Nanobody changes against a HIRAN domain-containing protein

This site on a HIRAN domain-containing protein from Alphaproteobacteria mixes aromatic rings with charged side chains and loop backbone. A nanobody binding here has to cover greasy surface while leaving the nearby polar groups with partners or access to water. All structures and outcomes below are computed predictions, and none has been confirmed by experiment.

Target: MLPQGPAPIKRRGLLAGLAGLAGGLIAPRATQAAAAPSAPILLLESQVAGTAYYDAGKLLKGLSPGQRLTLRRQPDNRHDGLAIEVLVPDAGKLGYVPRIHNQPLARLMDAGKVLHAEVLALTPQEWEKVRIQVWMAG

Starting nanobody: QVQLQESGGGLVQAGGSLRLSCAGSGRSLSDYAMAWFRQAPGKEREFVSSISDTGKYIVYRDSVKGRFTIARDNAANAVYLQMNSLKPEDTAVYYCAAKLPLSTEKYWGQGTQVTVSS

Folding the sequences together gives this model.
Amino acid sequence: MLPQGPAPIKRRGLLAGLAGLAGGLIAPRATQAAAAPSAPILLLESQVAGTAYYDAGKLLKGLSPGQRLTLRRQPDNRHDGLAIEVLVPDAGKLGYVPRIHNQPLARLMDAGKVLHAEVLALTPQEWEKVRIQVWMAG
Amino acid sequence: QVQLQESGGGLVQAGGSLRLSCAGSGRSLSDYAMAWFRQAPGKEREFVSSISDTGKYIVYRDSVKGRFTIARDNAANAVYLQMNSLKPEDTAVYYCAAKLPLSTEKYWGQGTQVTVSS
Repeated sequence: MLPQGPAPIKRRGLLAGLAGLAGGLIAPRATQAAAAPSAPILLLESQVAGTAYYDAGKLLKGLSPGQRLTLRRQPDNRHDGLAIEVLVPDAGKLGYVPRIHNQPLARLMDAGKVLHAEVLALTPQEWEKVRIQVWMAG
Repeated sequence: QVQLQESGGGLVQAGGSLRLSCAGSGRSLSDYAMAWFRQAPGKEREFVSSISDTGKYIVYRDSVKGRFTIARDNAANAVYLQMNSLKPEDTAVYYCAAKLPLSTEKYWGQGTQVTVSS
């Protein structure tokens, strides 16, 4: 089963409390640190742009919240060199990360970072039919 | 900046037909995906139909499938909505909208009233 998308990052509110200083307080980090570096980092929650380009009826009927999607850079897109396609694995193209949001994500992907995406919600009564979230490993 | 103006609304009896037009100016509509929305009194604006910038992909709201047809004519810089078999529940102000393919920002027309009487 693929890793789940990001959950709200719990703040480690240290009450600066000196507690810190007992030294032993820091030792337990080893067990929790493994989890902290692996905690996902939420990068974007957004509608998918351009869903009118695709057979929305068939793709939408096969989607559910939590389903994994694939992001693919499309640097040769004639409208936007920062374009990022949103794909349903083995089924087809859903649309794009909206242009207003795509630059930081495109730069991360071009630098070799793997970005993950999944369906956040389906909105069949709207023009943009799908909302997604995008994250990377911590 | 693209500007949109709807026309073709009016009063029609149930079972009748109307053809709405959406004329673009300021920019060519050929670069835009286009849609029709409608808003009945006391309700939120709702999606009716869309057509991609190339015309290849068309979507209809389920309640209008088989009765409404969206089309575009890039030479006339216009988009149309042919509405057949009209019902009283189709009564609304109809709006034309445009957006660029990789965007979610929409540009709206002023609307045209469609009233379907029984």

Numbering runs sequentially along each chain, without an antibody scheme. At the start, the binder's A35, F37, F47, S50, K99 and K106 surround target W127, CDR2 lies against target Y53, and CDR3 reaches target Y96 and R99. Each step changes the binder and is compared with the reference, the best design so far.

Step 1, S50I/L102V, is predicted to impair binding. In CDR2, I50 keeps the serine's contact with target W127 and adds target A52. In CDR3, the shorter V102 retains a backbone hydrogen bond to target R99 but no longer reaches target D80. Binder K106 also loses its salt bridge to target E128. Either change could be responsible, and the starting design remains the reference.

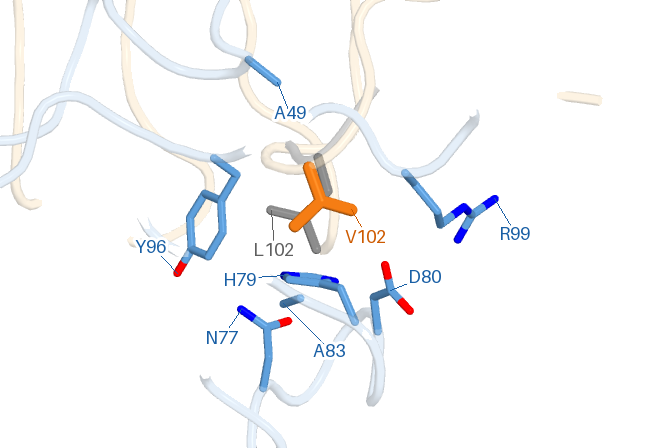
L102V near target D80, Y96 and R99, with the old side chain gray, the new one orange and target residues blue. Throughout, dashed lines are the polar contacts of just the one model drawn; some don't hold up in repeat predictions, and the text doesn't count them.

Step 2, A97V/P101Y in CDR3, leaves predicted affinity about the same. V97 rests against target W127, which alanine only grazed. Y101 keeps proline's contact with target Y53, adds H79 and Y96, and hydrogen-bonds to target N77 and the G50 backbone. The extra contacts bring no clear gain, and the pair is dropped.

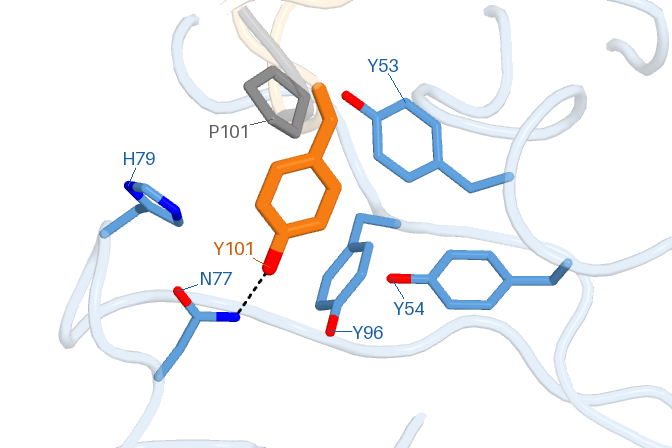
P101Y with target Y53, N77, H79 and Y96.

With S52L in step 3, predicted binding is weaker. This CDR2 serine lies against target Y53. Leucine touches target A52 as well, but binder L102 loses target D80. The larger side chain may shift how the nanobody sits, so serine stays.

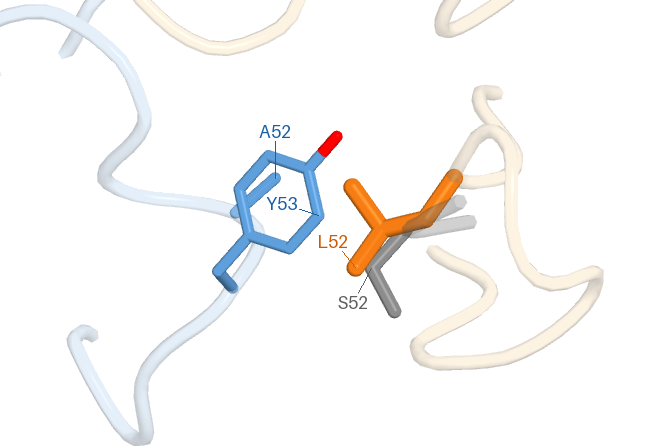
S52L beside target A52 and Y53.

Step 4, S50N/S52P/L102E, is computed to be strongly unfavorable. N50 still meets target W127, while P52 has no consistent contact where serine met target Y53. E102 gains a hydrogen bond to target N77 but gives up target D80. Proline may distort CDR2, and the acid may be repelled by that aspartate, but the effects cannot be separated. None is kept.

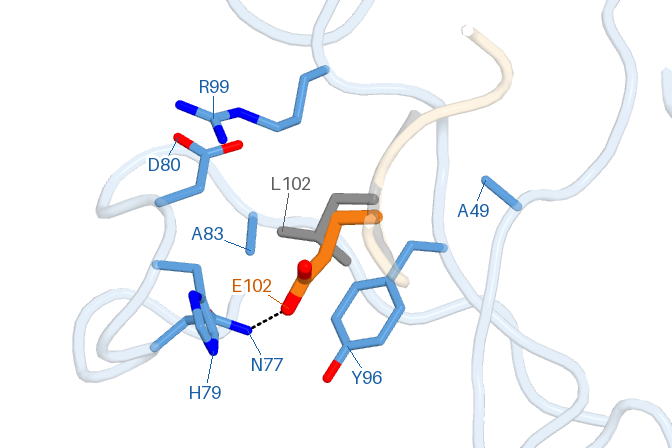
L102E among target N77, H79, D80, Y96 and R99.

In step 5, P101E/T104I in CDR3 is predicted to improve binding. E101 stays against target Y53 and adds hydrogen bonds to target Y54 and the G50 backbone. Unlike proline, it has a backbone NH to offer, although Y101 also bonded to G50 without a clear gain. I104 covers the same target residues as threonine, A49, P98 and E128, with more nonpolar surface. The benefit may come from the Y54 bond, the isoleucine or both, and the pair enters the reference.

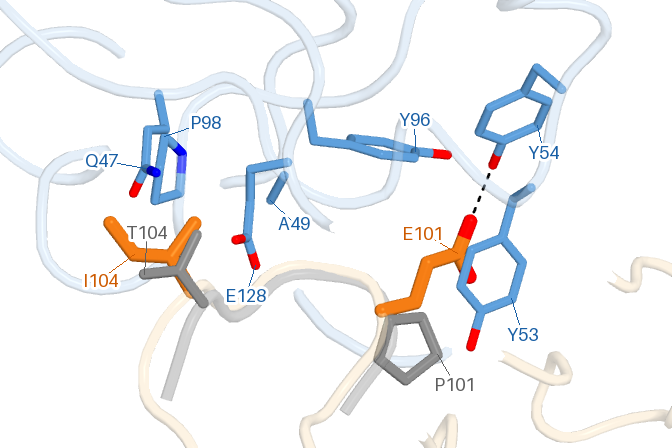
P101E and T104I with target A49, Y53, Y54, P98 and E128.

Predicted affinity decreases sharply in step 6, with S50R/S52W/V59I in CDR2. The original residues touch target W127, Y53 and A52, respectively. The variant cannot be placed on the target with confidence, so its contacts are unknown. Crowding from two large side chains in place of serines is a plausible cause. The reference stands.

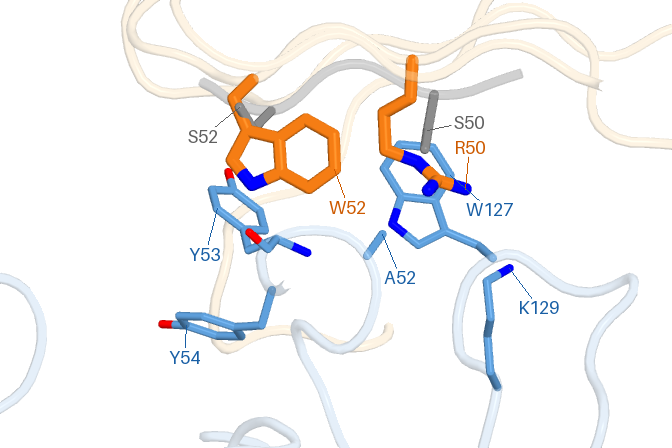
S50R and S52W near target A52, Y53 and W127.

Step 7, A35D in CDR1, greatly underperforms in silico. Alanine lies against target W127, and with aspartate no reliable binding arrangement emerges. A charge beside the indole ring would probably be shielded from water with little compensation. Alanine is retained.

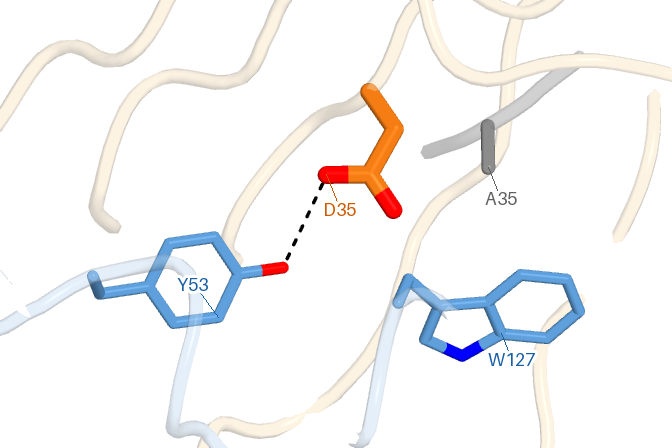
A35D with target Y53 and W127.

L102F, in step 8, is computed to be unfavorable. Phenylalanine keeps leucine's contacts with target D80, Y96 and the R99 backbone and adds target N77 and H79, while binder E105 loses target I100. A rigid ring may fit this partly polar patch less well and displace nearby CDR3 residues. The change is discarded.

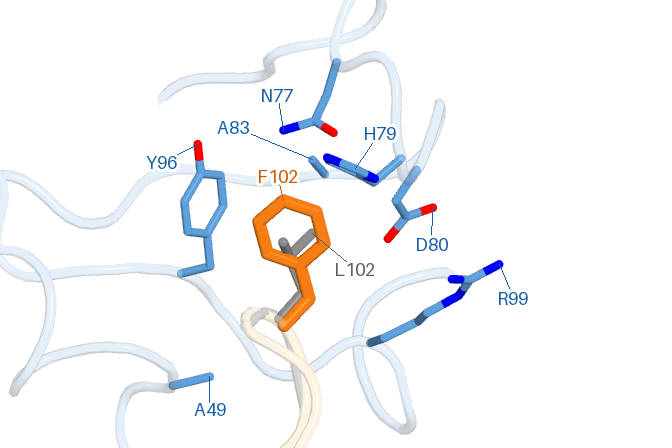
L102F among target N77, H79, D80, Y96 and R99.

Step 9 makes L100G in CDR3, and predicted affinity increases. Leucine only brushed target R99, and glycine only brushes target Y53. The gains appear elsewhere: the backbones of binder D31 and A33 now hydrogen-bond to target Y53, and binder D53 touches it. Removing the side chain seems to provide the room or flexibility for the loops to close around that tyrosine. G100 joins the reference.

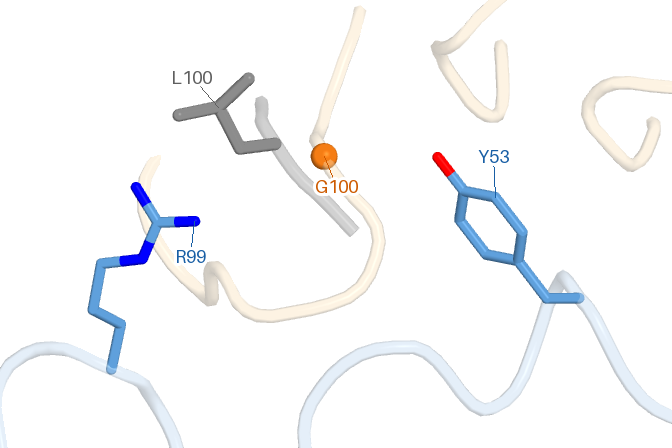
L100G with target Y53 and R99.

In step 10, V59Y/A98T/K99G outperforms the reference in silico. In CDR2, Y59 keeps valine's contact with target K129, reaches target A56 and G57, and hydrogen-bonds to the target backbone at Y54, A56 and G57. In CDR3, T98 is as marginal to the interface as alanine was. G99 preserves a backbone hydrogen bond to target Y53 but gives up lysine's contact with target W127 and salt bridge to E128. The tyrosine's reach may outweigh those losses, though no change is tested alone. All three are carried forward.

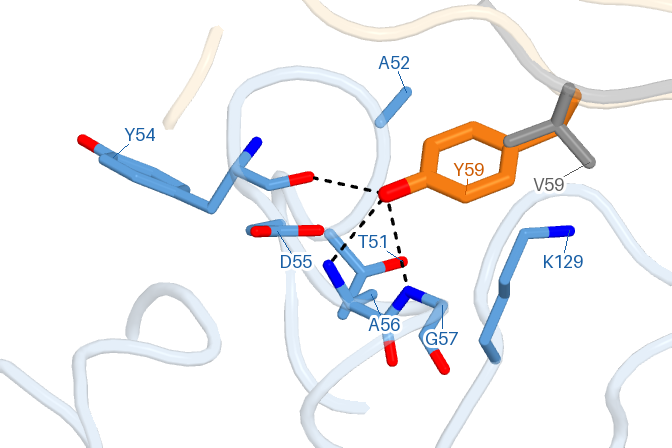
V59Y with target Y54, A56, G57 and K129.

Step 11, Y59R/L102I, gives weaker predicted binding. R59 forms a salt bridge with target D55 but loses the tyrosine's packing and hydrogen bonds. I102 trades target A83 for H79 and more contact with R99. An exposed salt bridge may be a poor substitute for the ring, although isoleucine could contribute to the loss. Neither is adopted.

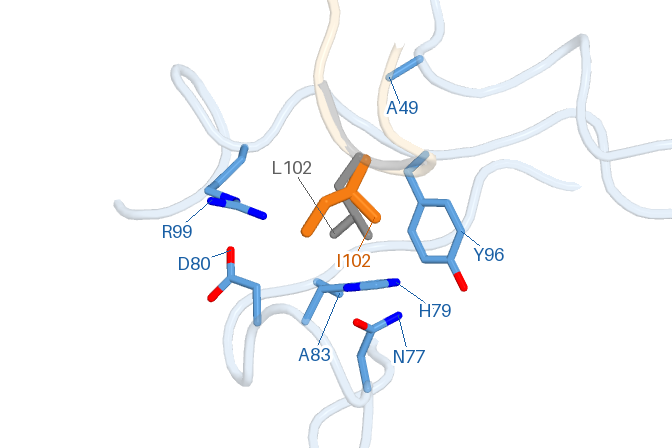
L102I near target H79, D80, A83, Y96 and R99.

Y59F/G99S/K106R in step 12 is computed to be roughly neutral. F59 lacks the hydroxyl and its hydrogen bonds but still covers target A56, G57 and K129. S99 keeps the backbone bond to target Y53 and adds contact with W127. In CDR3, R106 matches lysine's contact with target W127 and salt bridge to E128. The ring at 59 may matter more than its hydroxyl, unless the other changes compensate. The reference is unchanged.

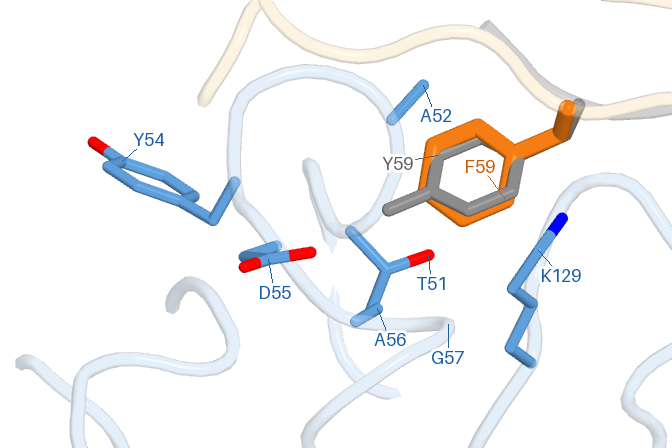
Y59F with target A52, Y54, A56, G57 and K129.

Step 13, A97L at the base of CDR3, has little effect on predicted binding. Alanine scarcely reaches target W127, and leucine makes no lasting target contact. This position appears peripheral, and alanine stays.

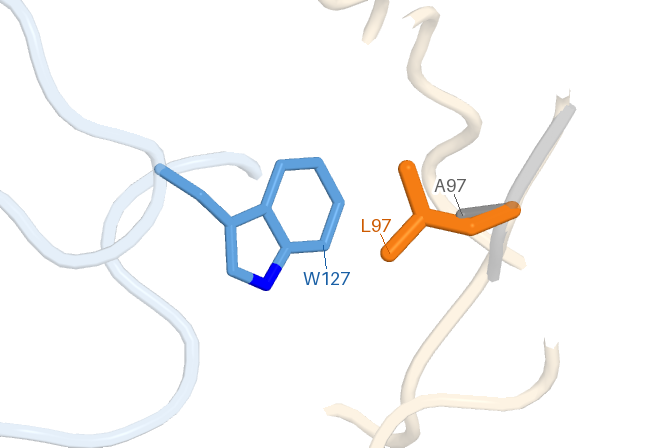
A97L near target W127.

With L102R in step 14, predicted affinity is essentially unchanged. Arginine keeps target Y96 and the backbone bond to target R99, while exchanging target D80 and A83 for H79. Its flexible hydrocarbon stem may stand in for leucine more easily than a phenyl ring does. Leucine remains in the reference.

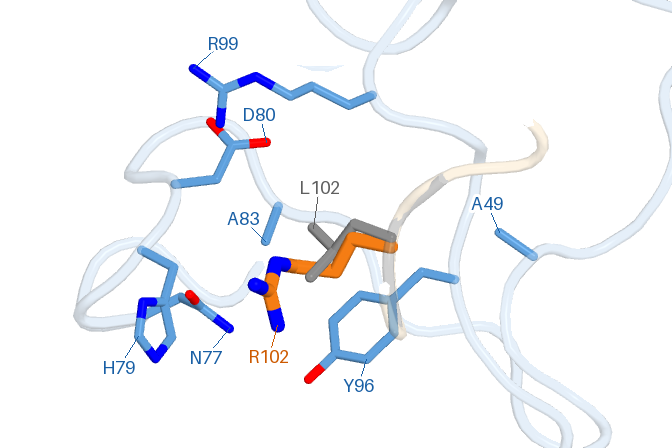
L102R among target H79, D80, A83, Y96 and R99.

Step 15, S50D/G100D/L102I, performs about as well as the reference in silico. Where serine made only light contact, D50 hydrogen-bonds to target W127 and forms a salt bridge with target K129. D100 pairs with target R99, and I102 loses target A83. Binder Y59 also loses its hydrogen bonds to the target backbone. Gains and losses may cancel, and the changes are set aside.

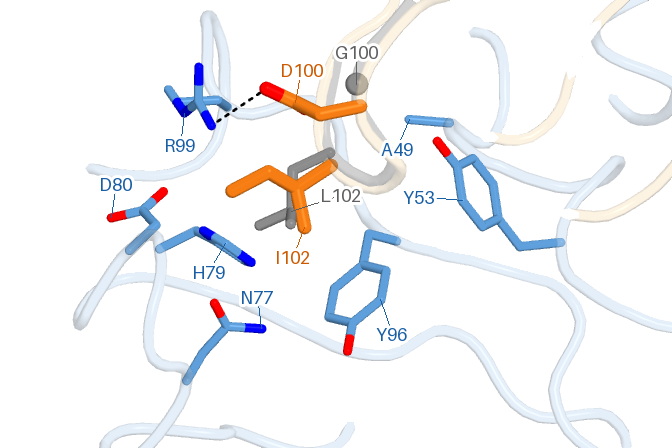
G100D and L102I with target Y53, D80, Y96 and R99.

Step 16, D53W/Y57N in CDR2, is predicted to impair binding. W53 touches only target Y53, as aspartate did. N57 hydrogen-bonds to the target Y53 backbone and still meets Y54, but loses the tyrosine's packing against target Y53 and D55. The lost ring or the tryptophan's bulk could explain the decline, and neither change is kept.

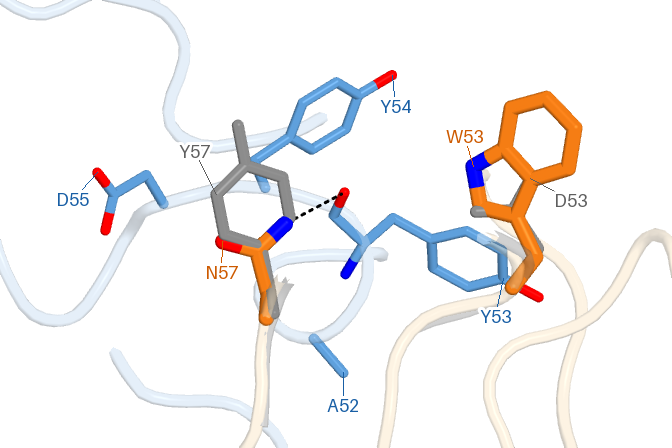
D53W and Y57N with target A52, Y53, Y54 and D55.

The best design overall comes from step 10 and carries V59Y/A98T/K99G/L100G/P101E/T104I. Its predicted binding is much stronger than that of the starting nanobody, and its interface is modelled with confidence.

Final nanobody: QVQLQESGGGLVQAGGSLRLSCAGSGRSLSDYAMAWFRQAPGKEREFVSSISDTGKYIYYRDSVKGRFTIARDNAANAVYLQMNSLKPEDTAVYYCATGGELSIEKYWGQGTQVTVSS

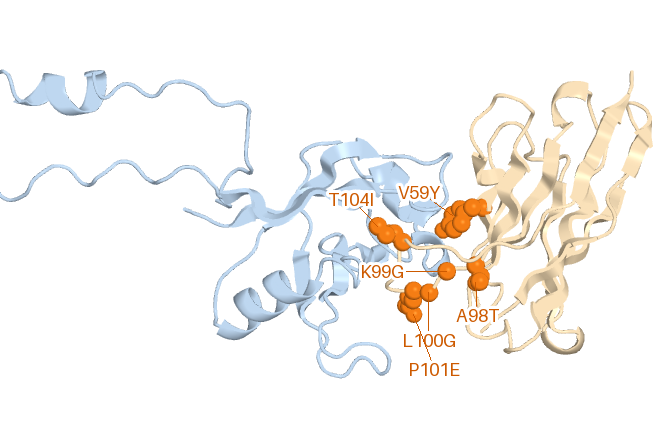
The final complex, with the target pale blue, the binder pale orange and side chains that differ from the start as orange spheres.

The predictions favor a binder that accommodates two target aromatics, W127 and Y53. Around W127, they favor a small, uncharged residue at binder position 35, framework F37 and F47, and a basic residue at 106 that also pairs with target E128. Around Y53, they favor a small S52, the ring of Y57, and backbone hydrogen bonds from binder A33 and G99. Glycine at 100 is the only individually tested gain, although aspartate there is tolerated alongside other changes.

Further along the target, the favored designs lay an aromatic residue at binder position 59 over target A56, G57 and K129. They also combine binder E101, bonded to target G50 and Y54, with nonpolar I104 over target A49 and P98. At binder position 102, leucine or arginine suits the surface by target Y96, and the backbone bonds to target R99.

The predictions argue against aspartate at binder position 35, bulk at 52 and phenylalanine at 102. Added contacts or salt bridges alone do not reliably signal stronger predicted binding at this site.